# Reading a nanobody's interface with MutT4

The starting design is a 113-residue nanobody directed at the putative mutator protein MutT4 from Eubacteriales.

Target sequence: MKRIYPTRPIVAASPMVLWSGKVLLVRRRLEPSSGMWSFPGGVIELGETARDTAAREAFEECGIKIKVCELLGNVDSIFHDEKNQVMFHYVILVFRSEYLSGDIHNCDEHEETRWMPLSATGNYKLTRTASLALNWCGAISS

Starting nanobody: QVQLQESGGGLVQPGGSLRLSCAASGTRLRYRVVGWYRQAPGKERELVASIYGKSDTHYAESVEGRFTISRDNVKNTLYLQMNSLKPEDTAMYYCRDKSSGSWGQGTQVTVSS

A model of the two together, with the target as the first chain:
């Protein structure tokens, strides 16, 4: 699968994993949005459901098992180069999810993995995906 | 601060080969979208090749099959292997870290007609 200058949008899934007033966040090493905090996640593999992807990526990237709950929404993550050509194009499905078990660990693609208090997320540089999904969760709870 | 230094340019006959290098500091090329651009006299700078992640590459049509982009993560160095060079490949070649927008100073490639 070609991720830069793709011939079509690439679908991905991410769990917004909640536990004890905290959300699981990872600090990205890879572009796009290198250095920013986001959810774990990745590309949906052929034959895999988006929910299975969210669960698989939480385990592979962060070492945890989760219950994948409702779809919160999708984010169109589109980045252009200097000639206005599409360099990245992701459609990211974000699922509210619940921690079940496992101790978090960090994978090579992330600078850091953290249970971040929901009250503190505003102090960090969040990707657009993470920022939008956290707001959706807040709007839902009202 | 990102610093990029190109080398390996020179004069070559048509059909010849050159290997360009771009040494980087202040960034880890492994995690970036990085690439080679070129600018011929009187023309706009154009993308030649890009590399991302483990092995995700993109080439301009004019160079595909002749040029190969690669990266050495230990040396933090980007390469462009240029084979079957043509007079049309004559240009100043630049490397770029697209995340920071940083450019190198360039290295001249001249293919004699």
């Amino acid at each position: 699968m070609k991720r830069i200058y793709p011939t079509r949008p690439i679908v991905a899934a991410s769990p917004m994993v909640l536990w004890s007033g905290k959300v699981l966040l990872v600090r990205r090493r890879l572009e796009p949005s290198s250095g920013m905090w986001s959810f774990p996640g990745g590309v949906i593999e052929l034959g895999e459901t988006a929910r299975d992807t969210a669960a698989r990526e939480a385990f592979e990237e962060c070492g945890i098992k989760i219950k994948v709950c409702e779809l919160l929404g999708n984010v169109d993550s589109i980045f252009h180069d200097e000639k206005n050509q599409v360099m990245f194009h992701y459609v990211i499905l974000v699922f509210r999810s619940e921690y079940l078990s496992g101790d978090i660990h960090n994978c090579d693609e992330h600078e850091e993995t953290r249970w971040m208090p929901l009250s503190a997320t505003g102090n960090y540089k969040l990707t657009r995906t993470a920022s939008l999904a956290l707001n959706w969760c807040g709007a839902i709870s009202s | 601060q990102v610093q990029l230094q190109e080398s390996g340019g020179g004069l070559v006959q048509p059909g010849g080969s050159l290997r360009l290098s771009c040494a980087a500091s202040g960034t880890r090329l492994r995690y970036r979208v990085v690439g080679w651009y070129r600018q011929a006299p009187g023309k706009e700078r154009e993308l030649v090749a890009s590399i991302y992640g483990k092995s995700d590459t993109h080439y301009a049509e004019s160079v595909e099959g002749r040029f190969t982009i690669s990266r050495d993560n230990v040396k933090n160095t980007l390469y462009l292997q240029m084979n079957s060079l043509k007079p049309e490949d004559t240009a100043m070649y630049y490397c770029r870290d697209k995340s920071s927008g940083s450019w190198g100073q360039g290295t001249q490639v001249t293919v004699s007609s």

All structures and binding outcomes here are computed, and none has been tested by experiment. Numbering runs sequentially along each chain, without an antibody scheme.

The nanobody sits mostly on loops. Its CDR1 lies along target R29 to E31 and reaches target D108, while CDR2 covers target K2 to Y5. CDR3 meets target Y5, E31 and E82, and the framework adds contacts with target Y5, E82 and K83. Each candidate is compared with its parent, the best design so far, and every replacement is in the binder.

## R32→Q

R32, in CDR1, forms a salt bridge with target E31. In which direction does R32→Q push predicted binding?

Downward, so the parent stays. Glutamine only grazes target E31 and S34, and binder Y31 loses its hydrogen bond to target R29. A neutral amide probably cannot replace the charge pairing.

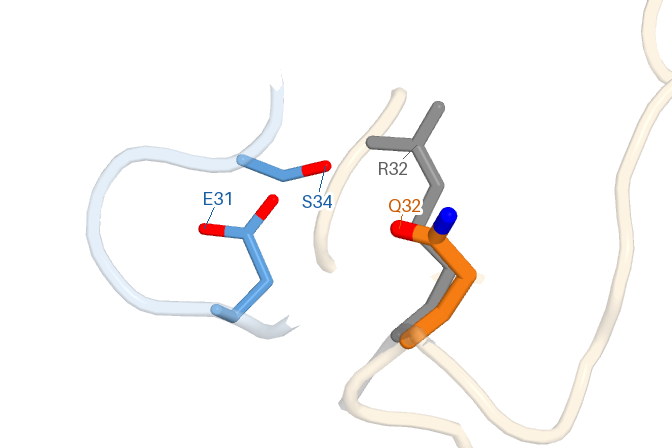
R32→Q beside target E31 and S34, with the old side chain gray, the new one orange and target residues blue. Throughout, dashed lines are the polar contacts of just the one model drawn; a bond that most other predictions lack is treated as absent in the text.

## T57→V and R96→K

T57, in CDR2, brushes target K2, and R96, in CDR3, forms a salt bridge with target E82. What is the predicted outcome of T57→V with R96→K?

No meaningful shift, and the parent is kept. Valine stays peripheral, near target K2 and I4, while lysine preserves the bridge. Either positive side chain seems able to serve here.

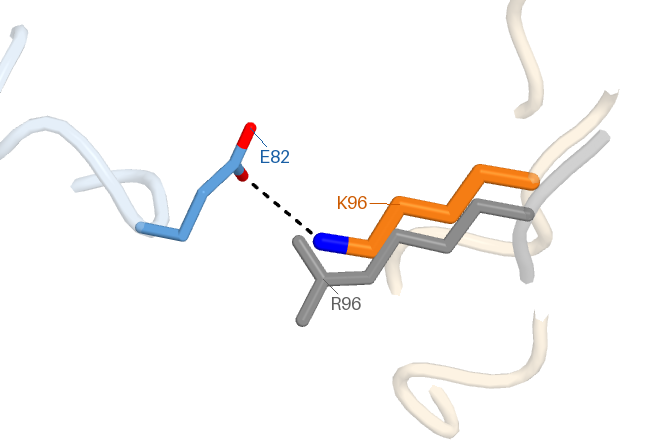
R96→K beside target E82.

## Y31→R and S50→T

Y31, in CDR1, rests on target R29 and L30, hydrogen-bonds to the former, and pairs its backbone with that of target E31. S50, in CDR2, lightly touches target I4 and Y5. How do Y31→R and S50→T affect recognition?

Predicted recognition suffers, and both are dropped. Arginine keeps the backbone bond but no longer packs on target L30, and brings a like charge close to target R29. The salt bridges of binder R30 and R32 disappear, while threonine touches what serine did. Repulsion is plausible, though the replacements are not separated.

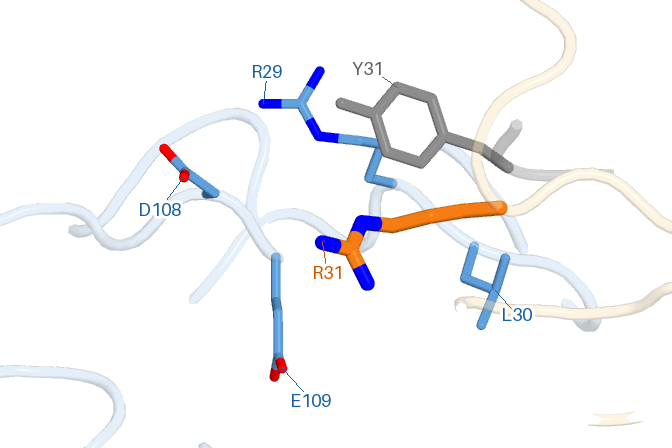
Y31→R among target R29, L30, D108 and E109.

## R30→N and S50→D

R30, in CDR1, makes a salt bridge with target D108, and S50 sits at the edge of target I4 and Y5. True or false: R30→N with S50→D costs the binder some binding.

True, predicted binding is lost, so the parent remains. Asparagine merely skims target L30, and aspartate adds no contact. Binder R32 and E44 also lose their bridges to target E31 and K83. Either the missing positive charge or the added negative one could be responsible.

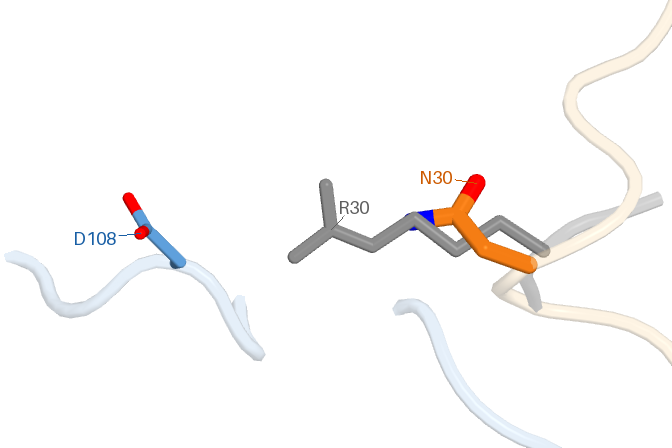
R30→N beside target D108.

## Y52→N and D56→Y

In CDR2, Y52 lies against target R3, I4, E31 and F88 and hydrogen-bonds to the target E31 backbone. D56 rests on target K2 to I4, bonding to the backbone of the last two residues. How does binding shift, if at all, with Y52→N and D56→Y?

It is predicted to shift sharply downward, and neither is kept. The candidate cannot be placed reliably on the target. Losing a broad ring and a compact hydrogen-bond acceptor together probably undermines this patch, but their shares are unknown.

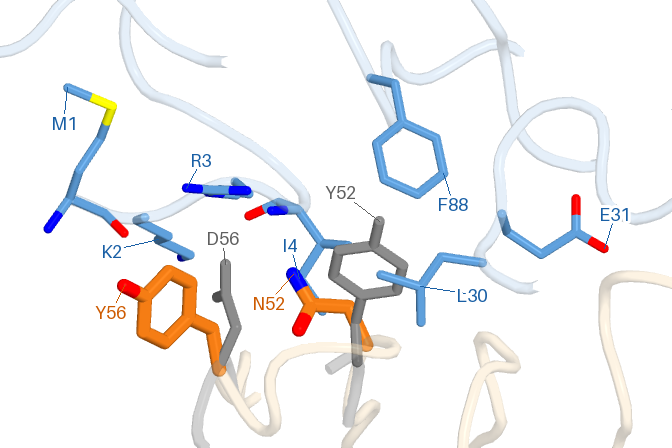
Y52→N and D56→Y laid onto the parent's pose, near target M1 to I4, L30, E31 and F88.

## Y31→F and S99→I

Y31 offers its ring to target R29 and L30, with a hydrogen bond to the former. S99, in CDR3, touches and hydrogen-bonds to target E31. How does a candidate with Y31→F and S99→I fare?

It fares better in the prediction and becomes the parent. Both side-chain hydrogen bonds go, but phenylalanine keeps the packing and backbone bond. Isoleucine lies against target E31, as binder R32 now does too. Nonpolar contact may matter more here than those bonds, though this pair alone cannot assign credit.

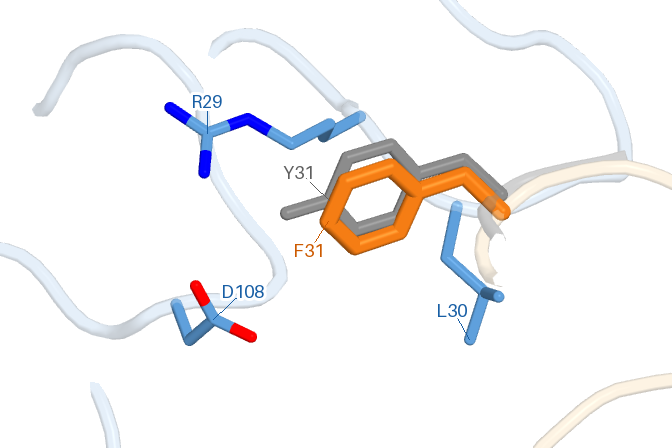
Y31→F among target R29, L30 and D108.

## K98→Y

K98, in CDR3, hydrogen-bonds to target Y5. Which way does K98→Y move predicted binding?

Steeply downward, leaving the parent in place. No dependable pose emerges, so the new contacts are unknown. A rigid ring may not fit where a slender chain does.

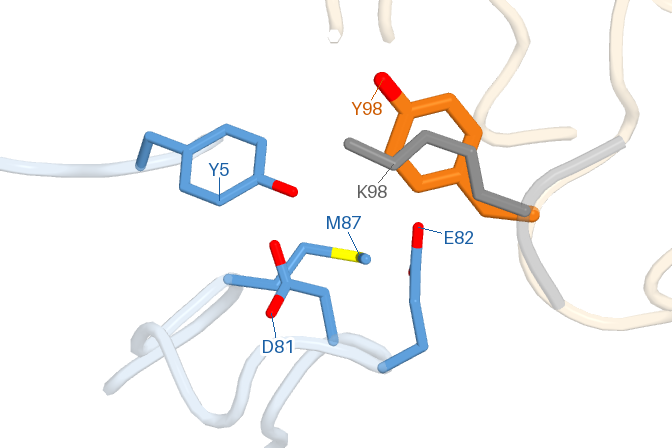
K98→Y near target Y5, D81, E82 and M87.

## R96→E

R96 pairs with the negative charge of target E82. What does R96→E do to binding?

A reduction is predicted, and the replacement is dropped. Glutamate finds no stable partner, as might be expected when acid faces acid. Binder K98 takes up a bridge to target E82, apparently without making up the loss.

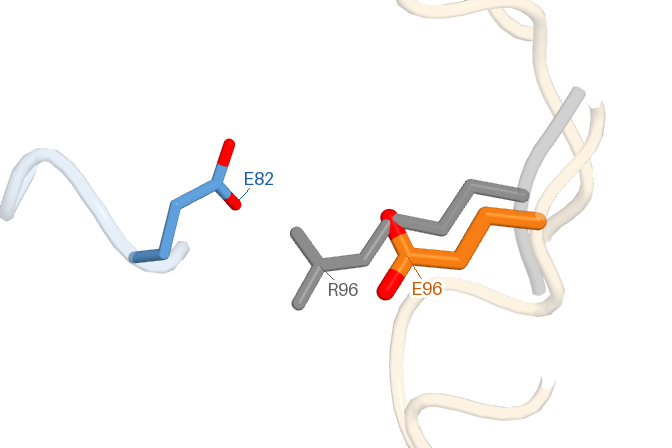
R96→E beside target E82.

## F31→W and I51→N

F31 packs against target R29 and L30, while I51, in CDR2, hardly reaches target I4. What effect do F31→W and I51→N have on recognition?

Predicted recognition improves, and both are carried forward. Tryptophan retains phenylalanine's contacts and extends to target D108 and E109, while asparagine remains marginal. The larger ring is the likelier cause, although neither replacement is tried alone.

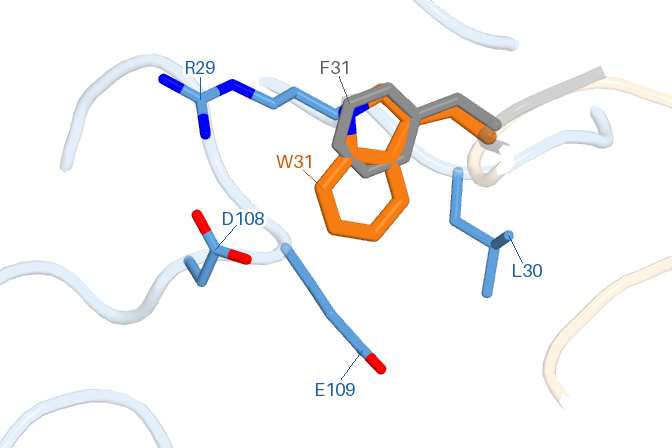
F31→W among target R29, L30, D108 and E109.

## I99→S

I99 rests against target E31. True or false: I99→S costs the binder some binding.

True, the predicted loss is large, so isoleucine stays. Serine touches target E31 and restores the hydrogen bond, yet binder R32 loses both its packing and its salt bridge there. This lone reversal suggests that isoleucine's bulk helps organize the site, and that an extra hydrogen bond need not be a gain.

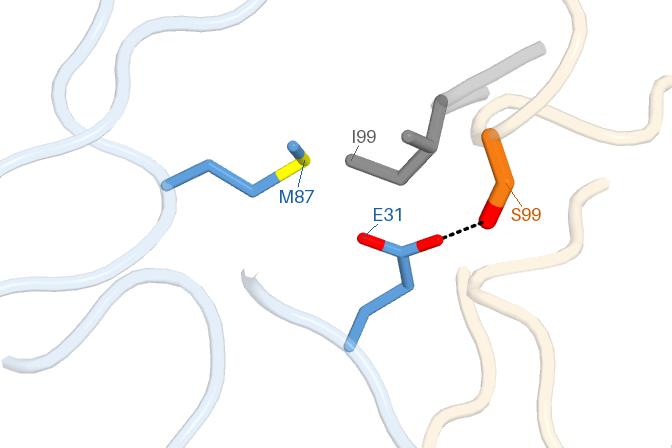
I99→S near target E31 and M87.

## K98→Q

In this parent, K98 hydrogen-bonds to target Y5 and lies against target M87. Does binding shift with K98→Q?

It shifts upward in the prediction, giving a new parent. Glutamine keeps the hydrogen bond but leaves target M87, which binder V33 and I99 now pack against. Binder R32 gives up its packing on target E31. A shorter, neutral chain may let its neighbours settle onto the methionine.

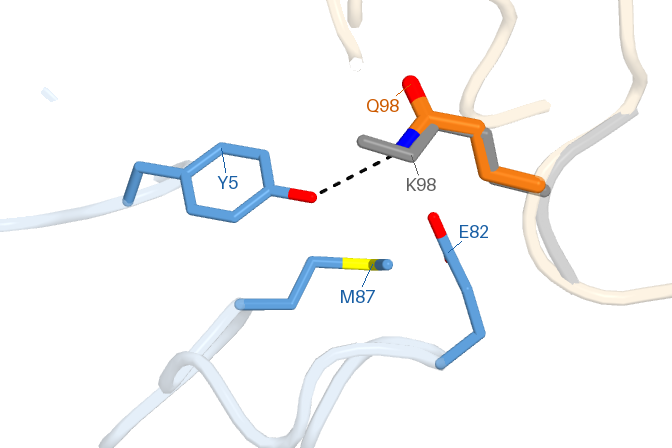
K98→Q among target Y5, E82 and M87.

## Q98→Y

Q98 holds the hydrogen bond to target Y5. How does Q98→Y compare with the parent?

It is predicted to fare far worse, and glutamine stays. The pose becomes uncertain. Tyrosine has now done poorly in place of both lysine and glutamine, which points to the ring's shape or bulk.

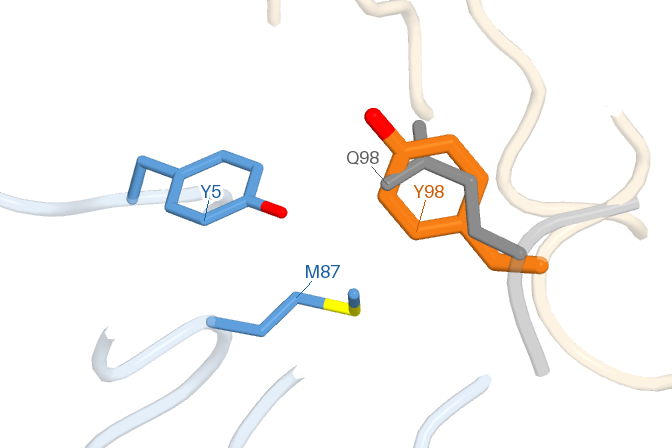
Q98→Y near target Y5 and M87.

## R96→I

R96 still bridges to target E82. In which direction does R96→I push predicted binding?

Downward, and the parent stands. Isoleucine makes no lasting target contact. With lysine tolerated and both glutamate and isoleucine weaker, this position appears to need a long, positive side chain.

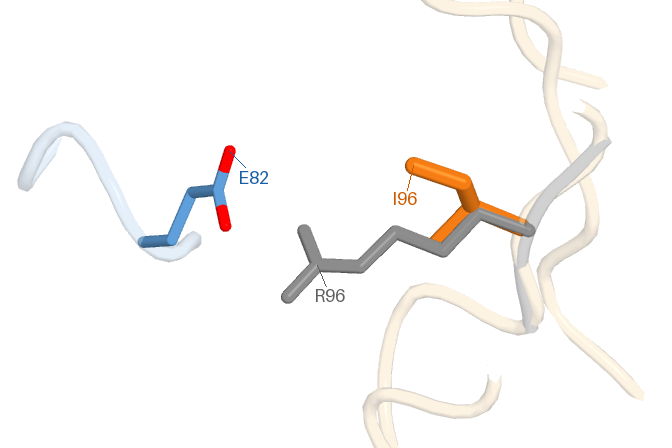
R96→I beside target E82.

## R30→H

R30 reaches target D108 through a salt bridge. What is the binding outcome of R30→H?

A predicted reduction, so arginine is retained. Histidine, like asparagine earlier, only brushes target L30. Shorter and mostly uncharged, it probably cannot pair with the aspartate.

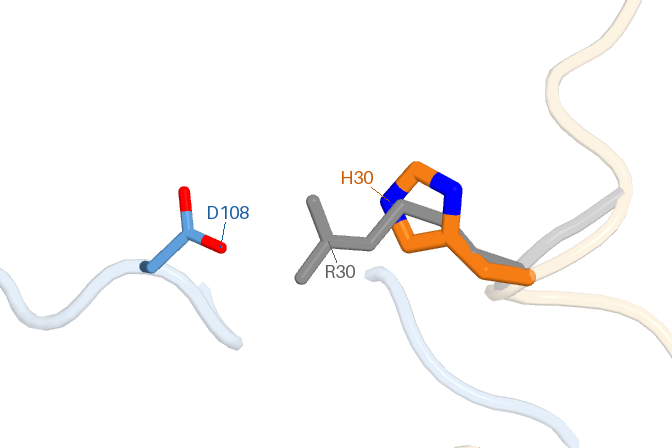
R30→H beside target D108.

## S50→N

S50 makes only glancing contact with target I4 and Y5. How does S50→N affect recognition?

Predicted recognition suffers greatly, and the parent is kept. No trustworthy pose is found, which serine's sparse contacts do not explain. Space may be tight, since threonine and aspartate also appeared in weaker candidates, though each came with another replacement.

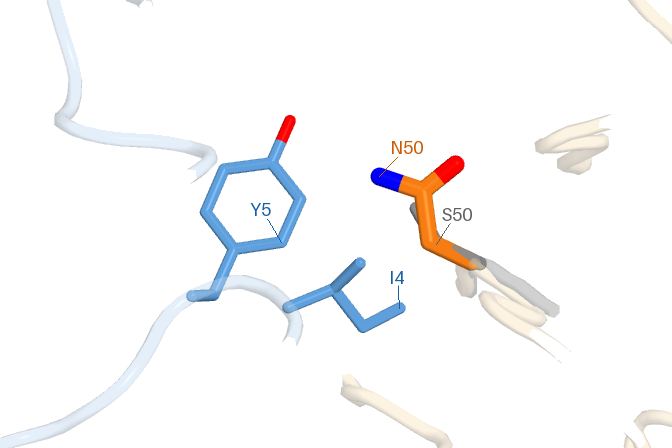
S50→N laid onto the parent's pose, near target I4 and Y5.

## What the predictions favor

The best design carries Y31→W, I51→N, K98→Q and S99→I. Its modelled interface is confident, and its predicted binding is far better than the start's.

Final nanobody: QVQLQESGGGLVQPGGSLRLSCAASGTRLRWRVVGWYRQAPGKERELVASNYGKSDTHYAESVEGRFTISRDNVKNTLYLQMNSLKPEDTAMYYCRDQISGSWGQGTQVTVSS

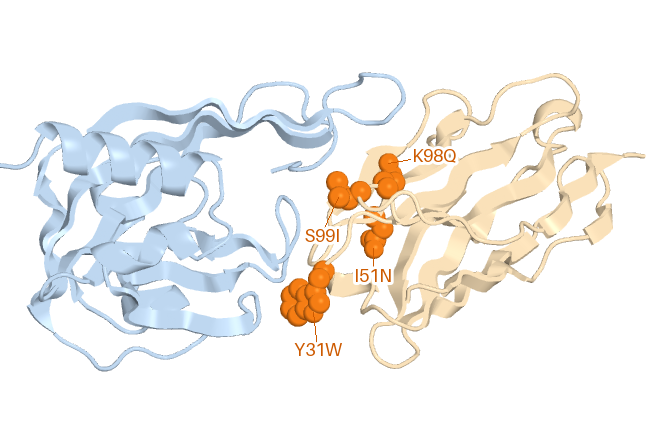
The final complex, with the target pale blue, the binder pale orange and side chains that differ from the start as orange spheres.

The predictions favor long, positive side chains at binder positions 30, 32 and 96, facing target D108, E31 and E82 respectively. They favor a broad aromatic ring at binder position 31, isoleucine at 99 against target E31 and M87, and glutamine at 98 bonding to target Y5. Binder Y52 and D56, changed only as a pair, are best kept against the target's N-terminal stretch, with a small serine at binder position 50.

They disfavor removing those positive charges, or placing tyrosine at binder position 98, serine at 99 or asparagine at 50. Arginine at binder position 31, beside target R29, also looks unfavorable, though it is tried only in combination.